# Side-chain swaps in a minibinder against a Planctomycetales acyltransferase

Target acyltransferase: MRELLKRTARAIAMVLVFPSVLSFRLRARIIGADRALQGSSQFWSLFPGISGAYLRTGFYRQVLAECHPTVWIEFGVLFSSVKAELGENVYIGPRCHLGWVRIEKDVLIAPAVQIPSGPHTHGTSDPDKPYRKQAGSPKQVTIHVGAWLGANAVVMGDVGERAIVGAGAIVVAEVESRALVAGVRARCLRQYGDGKKK

Starting binder, 78 residues: GREELDREAKRLIRQARALLRIEKNPNIRSQYEGMIEMLQDSRATLQAGGVEDNMEEYEEIKRVIADATRFLPWMALR

Backbone model:
């Protein structure tokens, strides 16, 4: 019974949002996909409650590079890249801002998390040259299977399988699998399992 | 107040433990275990007293409790 109701709600949502999908596709041809996404994302972010979550997933399934039907996206969530990939059973809490991200299955994202994705510019590797930024390309940030991102975290590096990013943490480097990290330059507080890595 | 936060954390721990007993997905079990541990740490801090004088720590405890309150119903509906 409950699974049938969920499948029906998902199908209805897909139909209801289709005019918006068509509008997005037309605007994307004129102003570019990511810019068109900004408006559509802002619009769909405003719908509260259970119906809003179904409508958002119905829209993003038709617009993002990948969005599994089971994804749950709360109000106020904004996407800035059509290249985003959302796996099975992902929960995205309210007011998150997500860029070029790959979110693998079973990931849990608390409210107000930011995952920016833009050019990552290293300092020059040639000491004889000025401090000009080297040309870089946008980097995809991957949040691996079963990870949990705490409220208000800012995540700029990959997060390993079943890792936990503490609330308010600022992650600039890769987080190891099954690590618990916290703080402004997040550091590992705990390694789950038999304690192999810290 | 802090007594109310402690009661809520206790309730959430009980709820999470009940869900953990029937959950088979190791990824979701790991999330429940992590949540329980953070709630237990929050309770210990609240019970020690004086946390109200450290606004940052007090707000962190509120965030942990708020996260658990939001996630547990959704995780149960999966």
């Amino acid at each position: 019974m409950r699974e049938l109701l969920k499948r029906t709600a998902r199908a209805i949502a897909m139909v209801l949002v289709f005019p918006s999908v068509l509008s997005f596709r037309l605007r994307a041809r004129i102003i570019g996909a990511d810019r068109a996404l900004q408006g559509s994302s802002q619009f769909w972010s405003l719908f509260p409650g259970i119906s809003g979550a179904y409508l958002r997933t119905g829209f993003y399934r038709q617009v993002l590079a990948e969005c599994h039907p089971t994804v749950w996206i709360e109000f106020g969530v904004l996407f800035s890249s059509v290249k985003a990939e959302l796996g099975e059973n992902v929960y995205i809490g309210p007011r998150c801002h997500l860029g070029w991200v790959r979110i693998e299955k079973d990931v849990l994202i608390a409210p107000a998390v930011q995952i920016p994705s833009g050019p990552h510019t290293h300092g020059t590797s040639d000491p004889d040259k000025p401090y000009r930024k080297q040309a870089g390309s946008p980097k995809q940030v991957t949040i691996h299977v079963g990870a949990w991102l705490g409220a208000n975290a800012v995540v700029m590096g990959d997060v390993g399988e079943r890792a936990i990013v503490g609330a308010g943490a600022i992650v600039v480097a890769e987080v190891e699998s099954r690590a618990l990290v916290a703080g402004v330059r997040a550091r590992c507080l705990r390694q789950y399992g038999d304690g192999k890595k810290k | 107040g802090r007594e109310e936060l402690d009661r809520e954390a206790k309730r959430l721990i009980r709820q999470a433990r009940a869900l953990l007993r029937i959950e088979k997905n190791p990824n979701i079990r790991s999330q429940y275990e992590g949540m329980i541990e953070m709630l237990q740490d929050s309770r210990a801090t609240l019970q020690a007293g004086g946390v109200e004088d450290n606004m940052e720590e007090y707000e962190e405890i509120k965030r942990v409790i708020a996260d658990a309150t939001r996630f547990l119903p959704w995780m149960a509906l999966r």

The site consisted largely of target loops. From the binder's second helix, Asn27 hydrogen-bonded to target Asp106 and Arg162, Met35 and Met38 rested on target Trp148, and Glu37 formed a salt bridge with target Arg190. From its third helix, Asp67 reached the target backbone at Ala151, while Phe71 and Trp74 lay against target Tyr91 and Leu108.

All structures and binding effects here were computed, not observed. Each step made swaps in the baseline, the best binder up to that point.

## 1. Asp67→Asn + Arg78→Val

Benchmarked against the baseline, this variant ranked far lower for predicted binding. Binder Asp67, in the third helix, had hydrogen-bonded to the backbone of target Ala151, and the terminal Arg78 had touched target Asn89. Asparagine kept aspartate's shape without its charge, while valine removed a long, positive side chain. No reliable pose emerged to separate these effects.

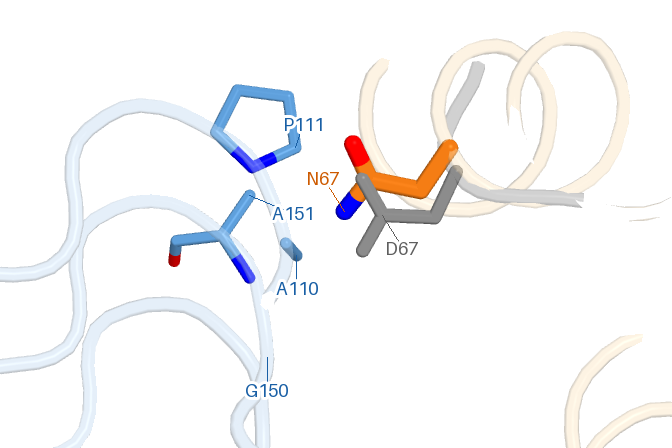
Asp67→Asn laid onto the earlier pose near target Ala110, Pro111, Gly150 and Ala151, with the old side chain gray, the new one orange and target residues blue. Here and below, any dashes link polar atoms that lie close in one sampled model; the text counts only contacts that most of the models share.

## 2. Asp67→Gln + Phe71→Leu

Compared with the baseline, this binder showed a large loss of predicted affinity. Binder Phe71, a turn beyond Asp67, had covered target Tyr91, Leu108 and Ala110. Leucine offered less surface, and glutamine made position 67 longer and neutral. Either could have mattered, but the binder's placement was too uncertain to tell.

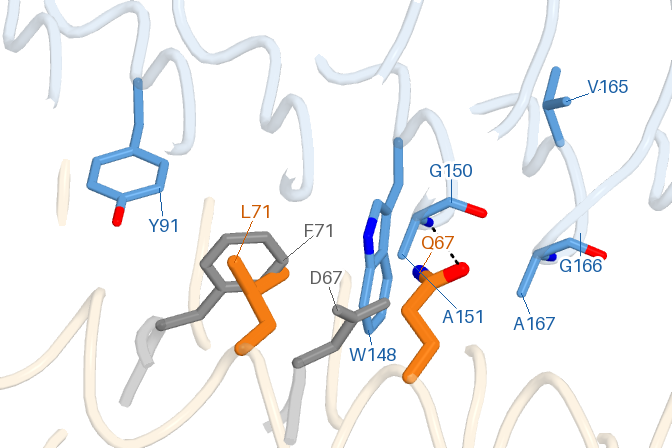
Asp67→Gln + Phe71→Leu, with target Tyr91, Trp148, Gly150 and Ala151.

## 3. Asn27→Ile + Asp67→Trp

Against the baseline, this pair was predicted to lose heavily. Binder Asn27 had hydrogen-bonded to target Asp106 and Arg162, which isoleucine's side chain cannot do. Tryptophan brought a bulky ring where a small acid had met the target backbone. Both swaps plausibly removed polar anchors, though no dependable pose was available to check.

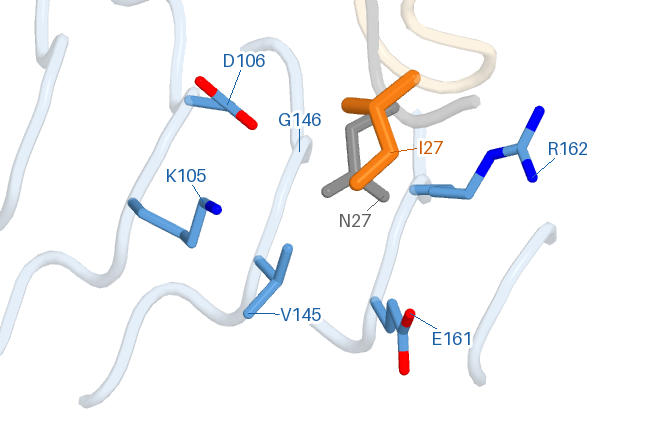
Asn27→Ile, with target Asp106, Gly146 and Arg162.

## 4. Leu77→Phe + Arg78→Tyr

This variant ranked far below the baseline for computed binding. At the binder's C-terminal end, Leu77 had only grazed target Arg2 and Lys6, and Arg78 had lain against target Asn89. The swaps added aromatic bulk beside these polar groups and removed a charge. Without a trustworthy pose, the cause remained open.

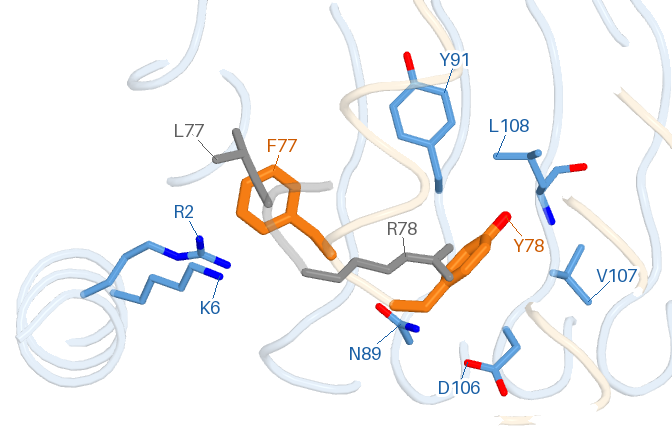
Leu77→Phe + Arg78→Tyr laid onto the earlier pose near target Arg2, Lys6 and Asn89.

## 5. Met35→His + Asp41→Glu

Relative to the baseline, the binder carrying these swaps showed a steep drop in predicted affinity. In its second helix, Met35 had rested on target Trp148, while Asp41 had brushed target Arg190. Histidine is stiffer and more polar than methionine and may have suited the indole ring less well. The complex could not be modelled with confidence, however, and the longer acid might also have contributed.

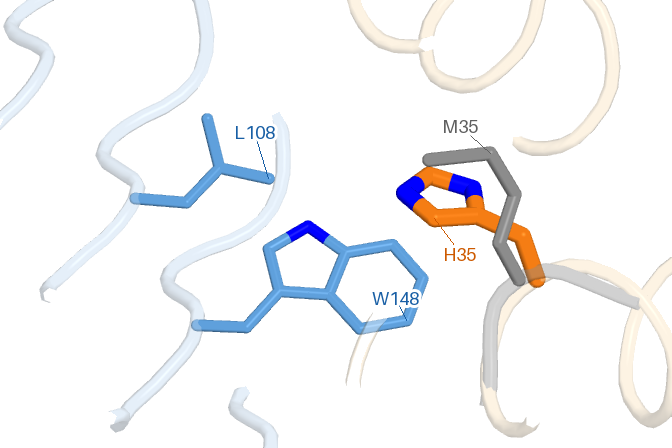
Met35→His, with target Leu108 and Trp148.

## 6. Met38→Leu + Met75→His

Against the baseline, this pair was a predicted win. Binder Met38 had contacted target Trp148; leucine kept that contact and added target Leu180, suggesting that its branched end suited this hydrophobic patch. In the third helix, His75 settled against target Leu108, which methionine had scarcely reached.

Binder Trp74 also gained contact with target Asn89, and the backbone of binder Arg78 hydrogen-bonded to target Lys6. Neither swap could be credited alone, and both were carried forward.

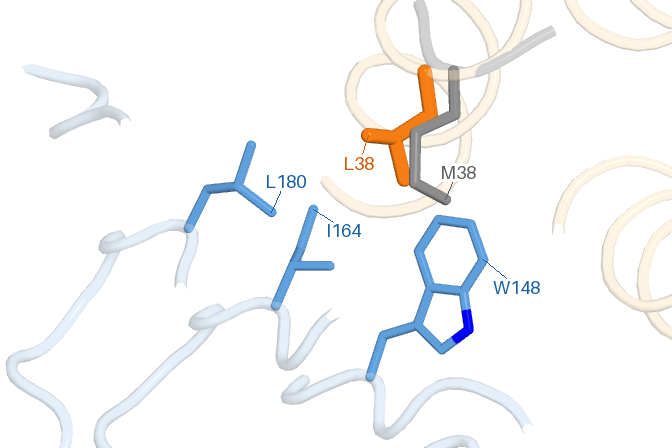
Met38→Leu, with target Trp148, Ile164 and Leu180.

## 7. Leu19→Ala + Glu59→Gln + Arg63→Asp

Benchmarked against the new baseline, this variant ranked higher for predicted binding. Binder positions 19 and 59, in the first and third helices, had no persistent target contact before or after. Binder Arg63 had touched target Ala151 and Ala167, whereas the shorter, negative aspartate touched only Ala167. These contacts did not explain the gain. All three swaps joined the baseline.

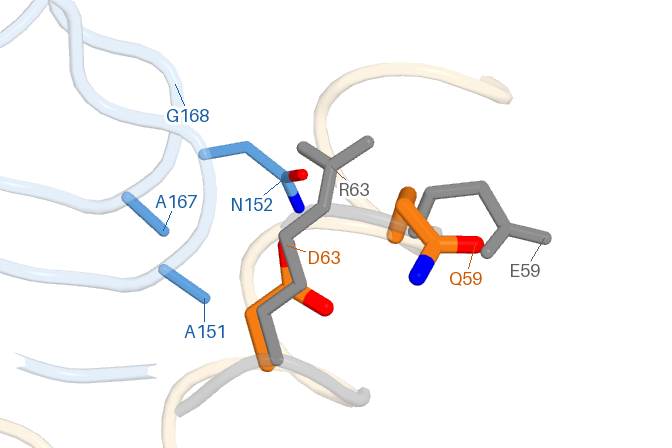
Arg63→Asp + Glu59→Gln, with target Ala151, Asn152 and Ala167.

## 8. Asp67→Glu + His75→Arg

Compared with the baseline, this binder showed a large loss of modelled affinity. Glutamate preserved the charge at binder position 67 but lay against target Trp148, giving up the bond to Ala151. Binder Arg75 only skimmed target Asp106 and Leu108, where histidine had rested on Leu108.

Binder Glu37 and Asp63 lost packing against target Tyr192 and Ala167, respectively, and binder Arg70 lost a hydrogen bond to target Tyr91. The longer side chains may have shifted the whole fit.

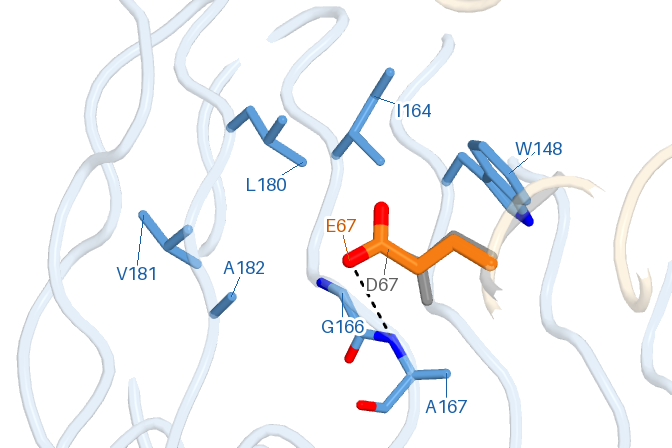
Asp67→Glu, with the old binder laid onto the new pose near target Trp148, Ile164 and Ala167.

## 9. Phe71→Ser + Arg78→Lys

Against the baseline, this pair was expected to lose by a wide margin. Binder Phe71 had been covering target Tyr91, Leu108, Ile109, Ala110 and Trp148, a hydrophobic surface that a small, polar serine could hardly fill. Lysine kept the charge at binder position 78, whose backbone had bonded to target Lys6. The missing ring was a plausible cause, but no reliable pose supported that inference.

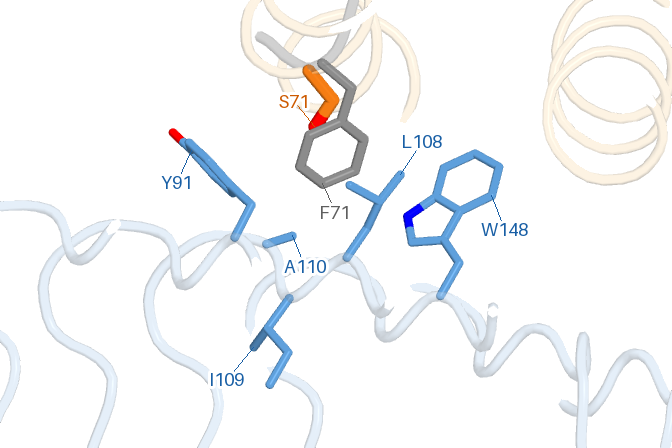
Phe71→Ser laid onto the earlier pose near target Tyr91, Leu108, Ala110 and Trp148.

## 10. Glu37→Asp + Phe71→Leu

This variant ranked below the baseline for predicted binding. Binder Glu37 had made a salt bridge with target Arg190 and a hydrogen bond to target Tyr192. Aspartate, one carbon shorter, held neither, apparently for lack of reach. Binder Leu71 retained target Tyr91, Leu108 and Trp148 but lost Ile109 and Ala110.

Binder Ile28 gained contact with target Asp106, while binder Arg70 lost its bond to target Tyr91 and binder Trp74 left target Asn89.

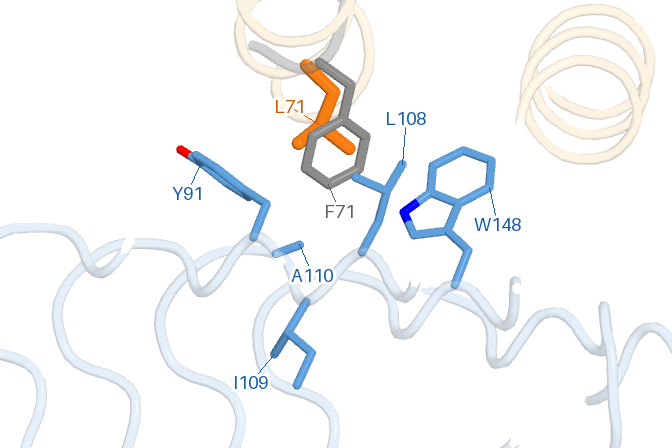
Phe71→Leu, with target Tyr91, Leu108, Ile109, Ala110 and Trp148.

## 11. Pro73→Arg + Leu77→Ile

Relative to the baseline, the binder carrying these swaps showed a gain in predicted affinity. Binder position 73 made no lasting target contact either way, but removing proline may have steadied the third helix by restoring a backbone NH. Binder Leu77 had bonded through its backbone to target Lys6; Ile77 bonded to target Arg2 as well. Since these were backbone bonds, any effect of isoleucine on them was probably indirect. Binder Trp74 lost contact with target Leu108. Both swaps were kept.

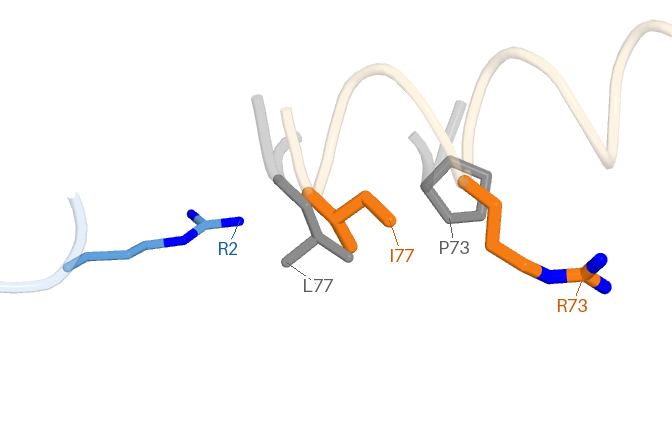
Leu77→Ile + Pro73→Arg, with target Arg2.

## 12. Asn27→Ala + Leu38→Val

Against the updated baseline, this pair was a heavy predicted loss. Binder Ala27 could not reproduce asparagine's hydrogen bonds to target Asp106 and Arg162, and only brushed that region. Binder Val38 lost leucine's contacts with target Trp148 and Leu180, suggesting that this position needed length as well as hydrophobicity. Binder Ile28 picked up target Asp106, and binder Asp63 left target Ala167.

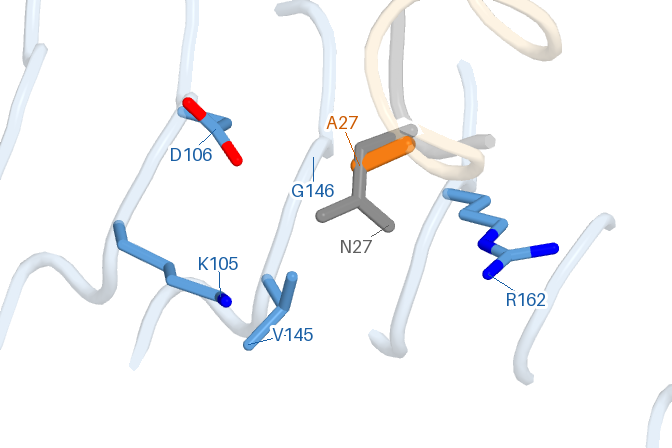
Asn27→Ala, with target Asp106, Val145, Gly146 and Arg162.

## 13. Ser30→Asn + Asp67→Glu

Benchmarked against the baseline, this variant ranked much lower for computed binding. Binder Asn30, in the second helix, kept serine's contact with target Arg162 and added a bond to its backbone. Binder Glu67 this time retained the Ala151 bond, added one to target Trp148, and packed against target Ala110, Gly150 and Ala151. Binder Asp63 lost target Ala167, but the otherwise richer contacts left so large a drop unexplained.

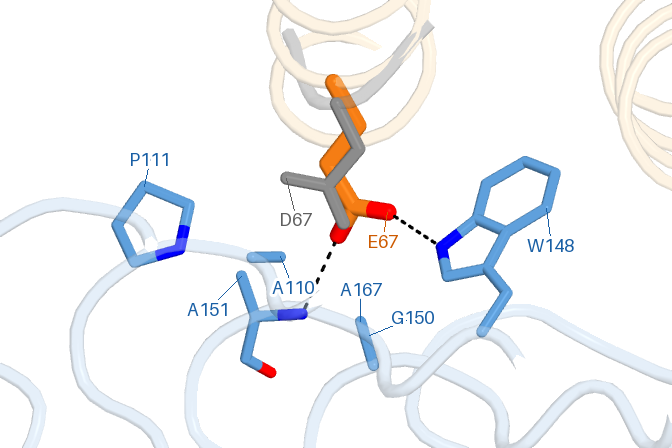
Asp67→Glu, with target Ala110, Trp148, Gly150 and Ala151.

## 14. Asn25→Arg + Phe71→Met

Compared with the baseline, this binder showed a sharp fall in predicted affinity. Asn25, in the loop before the binder's second helix, had hydrogen-bonded to target Asp106; arginine merely grazed target Asn89. Binder Met71 kept only target Leu108 and Trp148, suggesting that a flexible chain was a poor substitute for a flat ring.

Binder Asp63, Trp74 and His75 lost target Ala167, Asn89 and Leu108, respectively, although binder Ile28 gained target Asp106.

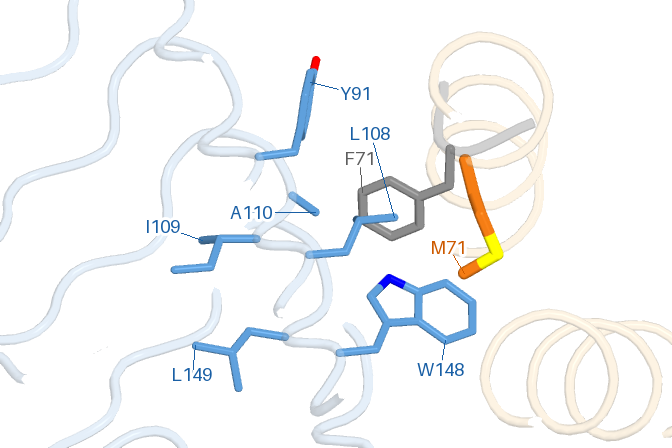
Phe71→Met, with target Tyr91, Leu108, Ala110 and Trp148.

## 15. Ser30→Asp + Arg70→Phe

Against the baseline, this pair was predicted to lose heavily. Binder Asp30 kept serine's contact with target Arg162 and added salt bridges to Arg162 and Arg178. In the third helix, Phe70 retained arginine's packing on target Pro94 and Pro111 but lost both the hydrogen bond and the packing with target Tyr91. That loss may have outweighed the new charge pairs, or position 30 may have tolerated larger side chains poorly.

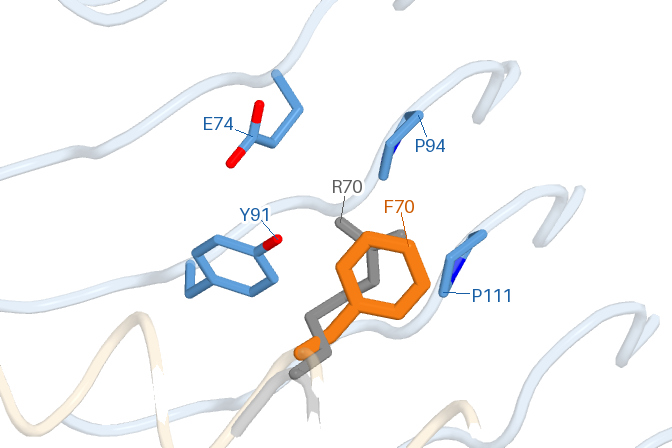
Arg70→Phe, with target Glu74, Tyr91, Pro94 and Pro111.

## The resulting design

The best binder combined the swaps from steps 6, 7 and 11. It ranked far above the start for predicted binding, with a confidently modelled interface.

Final binder: GREELDREAKRLIRQARAALRIEKNPNIRSQYEGMIELLQDSRATLQAGGVEDNMEEYQEIKDVIADATRFLRWHAIR

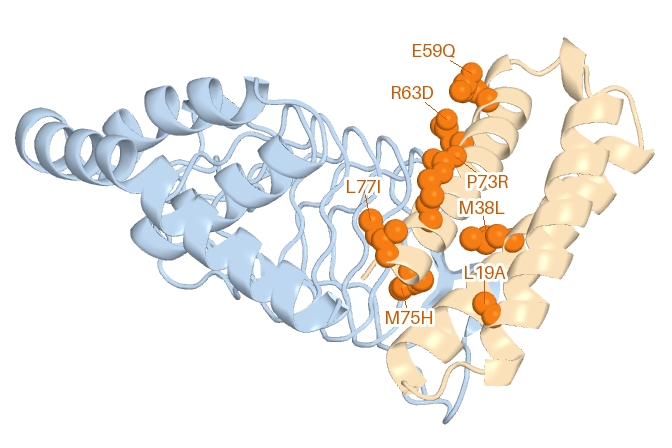
The final complex, with the target pale blue, the binder pale orange and side chains that differ from the start as orange spheres.

## What the predictions favored

Because swaps always came in groups, these preferences remained inferences. The predictions favored hydrophobic cover around target Tyr91, Leu108 and Trp148, supplied by binder Phe71, Trp74, Met35 and Leu38, with His75 alongside. Every variant lacking the ring at position 71 fared worse, and position 38 appeared to need enough reach for both Trp148 and Leu180.

Around this patch, they favored polar binder groups of the right length: Asn25 and Asn27 for target Asp106, Glu37 for target Arg190 and Tyr192, Asp67 for the target backbone at Ala151, and Arg70 for target Tyr91. At the binder's tail, they favored Arg73, Ile77 and Arg78, with the backbone of the last two meeting the target's helix at Arg2 and Lys6.

The changes to avoid, by these predictions, were shortening the side chains at binder positions 37 and 38, replacing Asn27, Asp67, Phe71 or Arg78, and enlarging Ser30. Even variants with extra hydrogen bonds or salt bridges ranked far lower, so added contacts alone did not signal better predicted binding.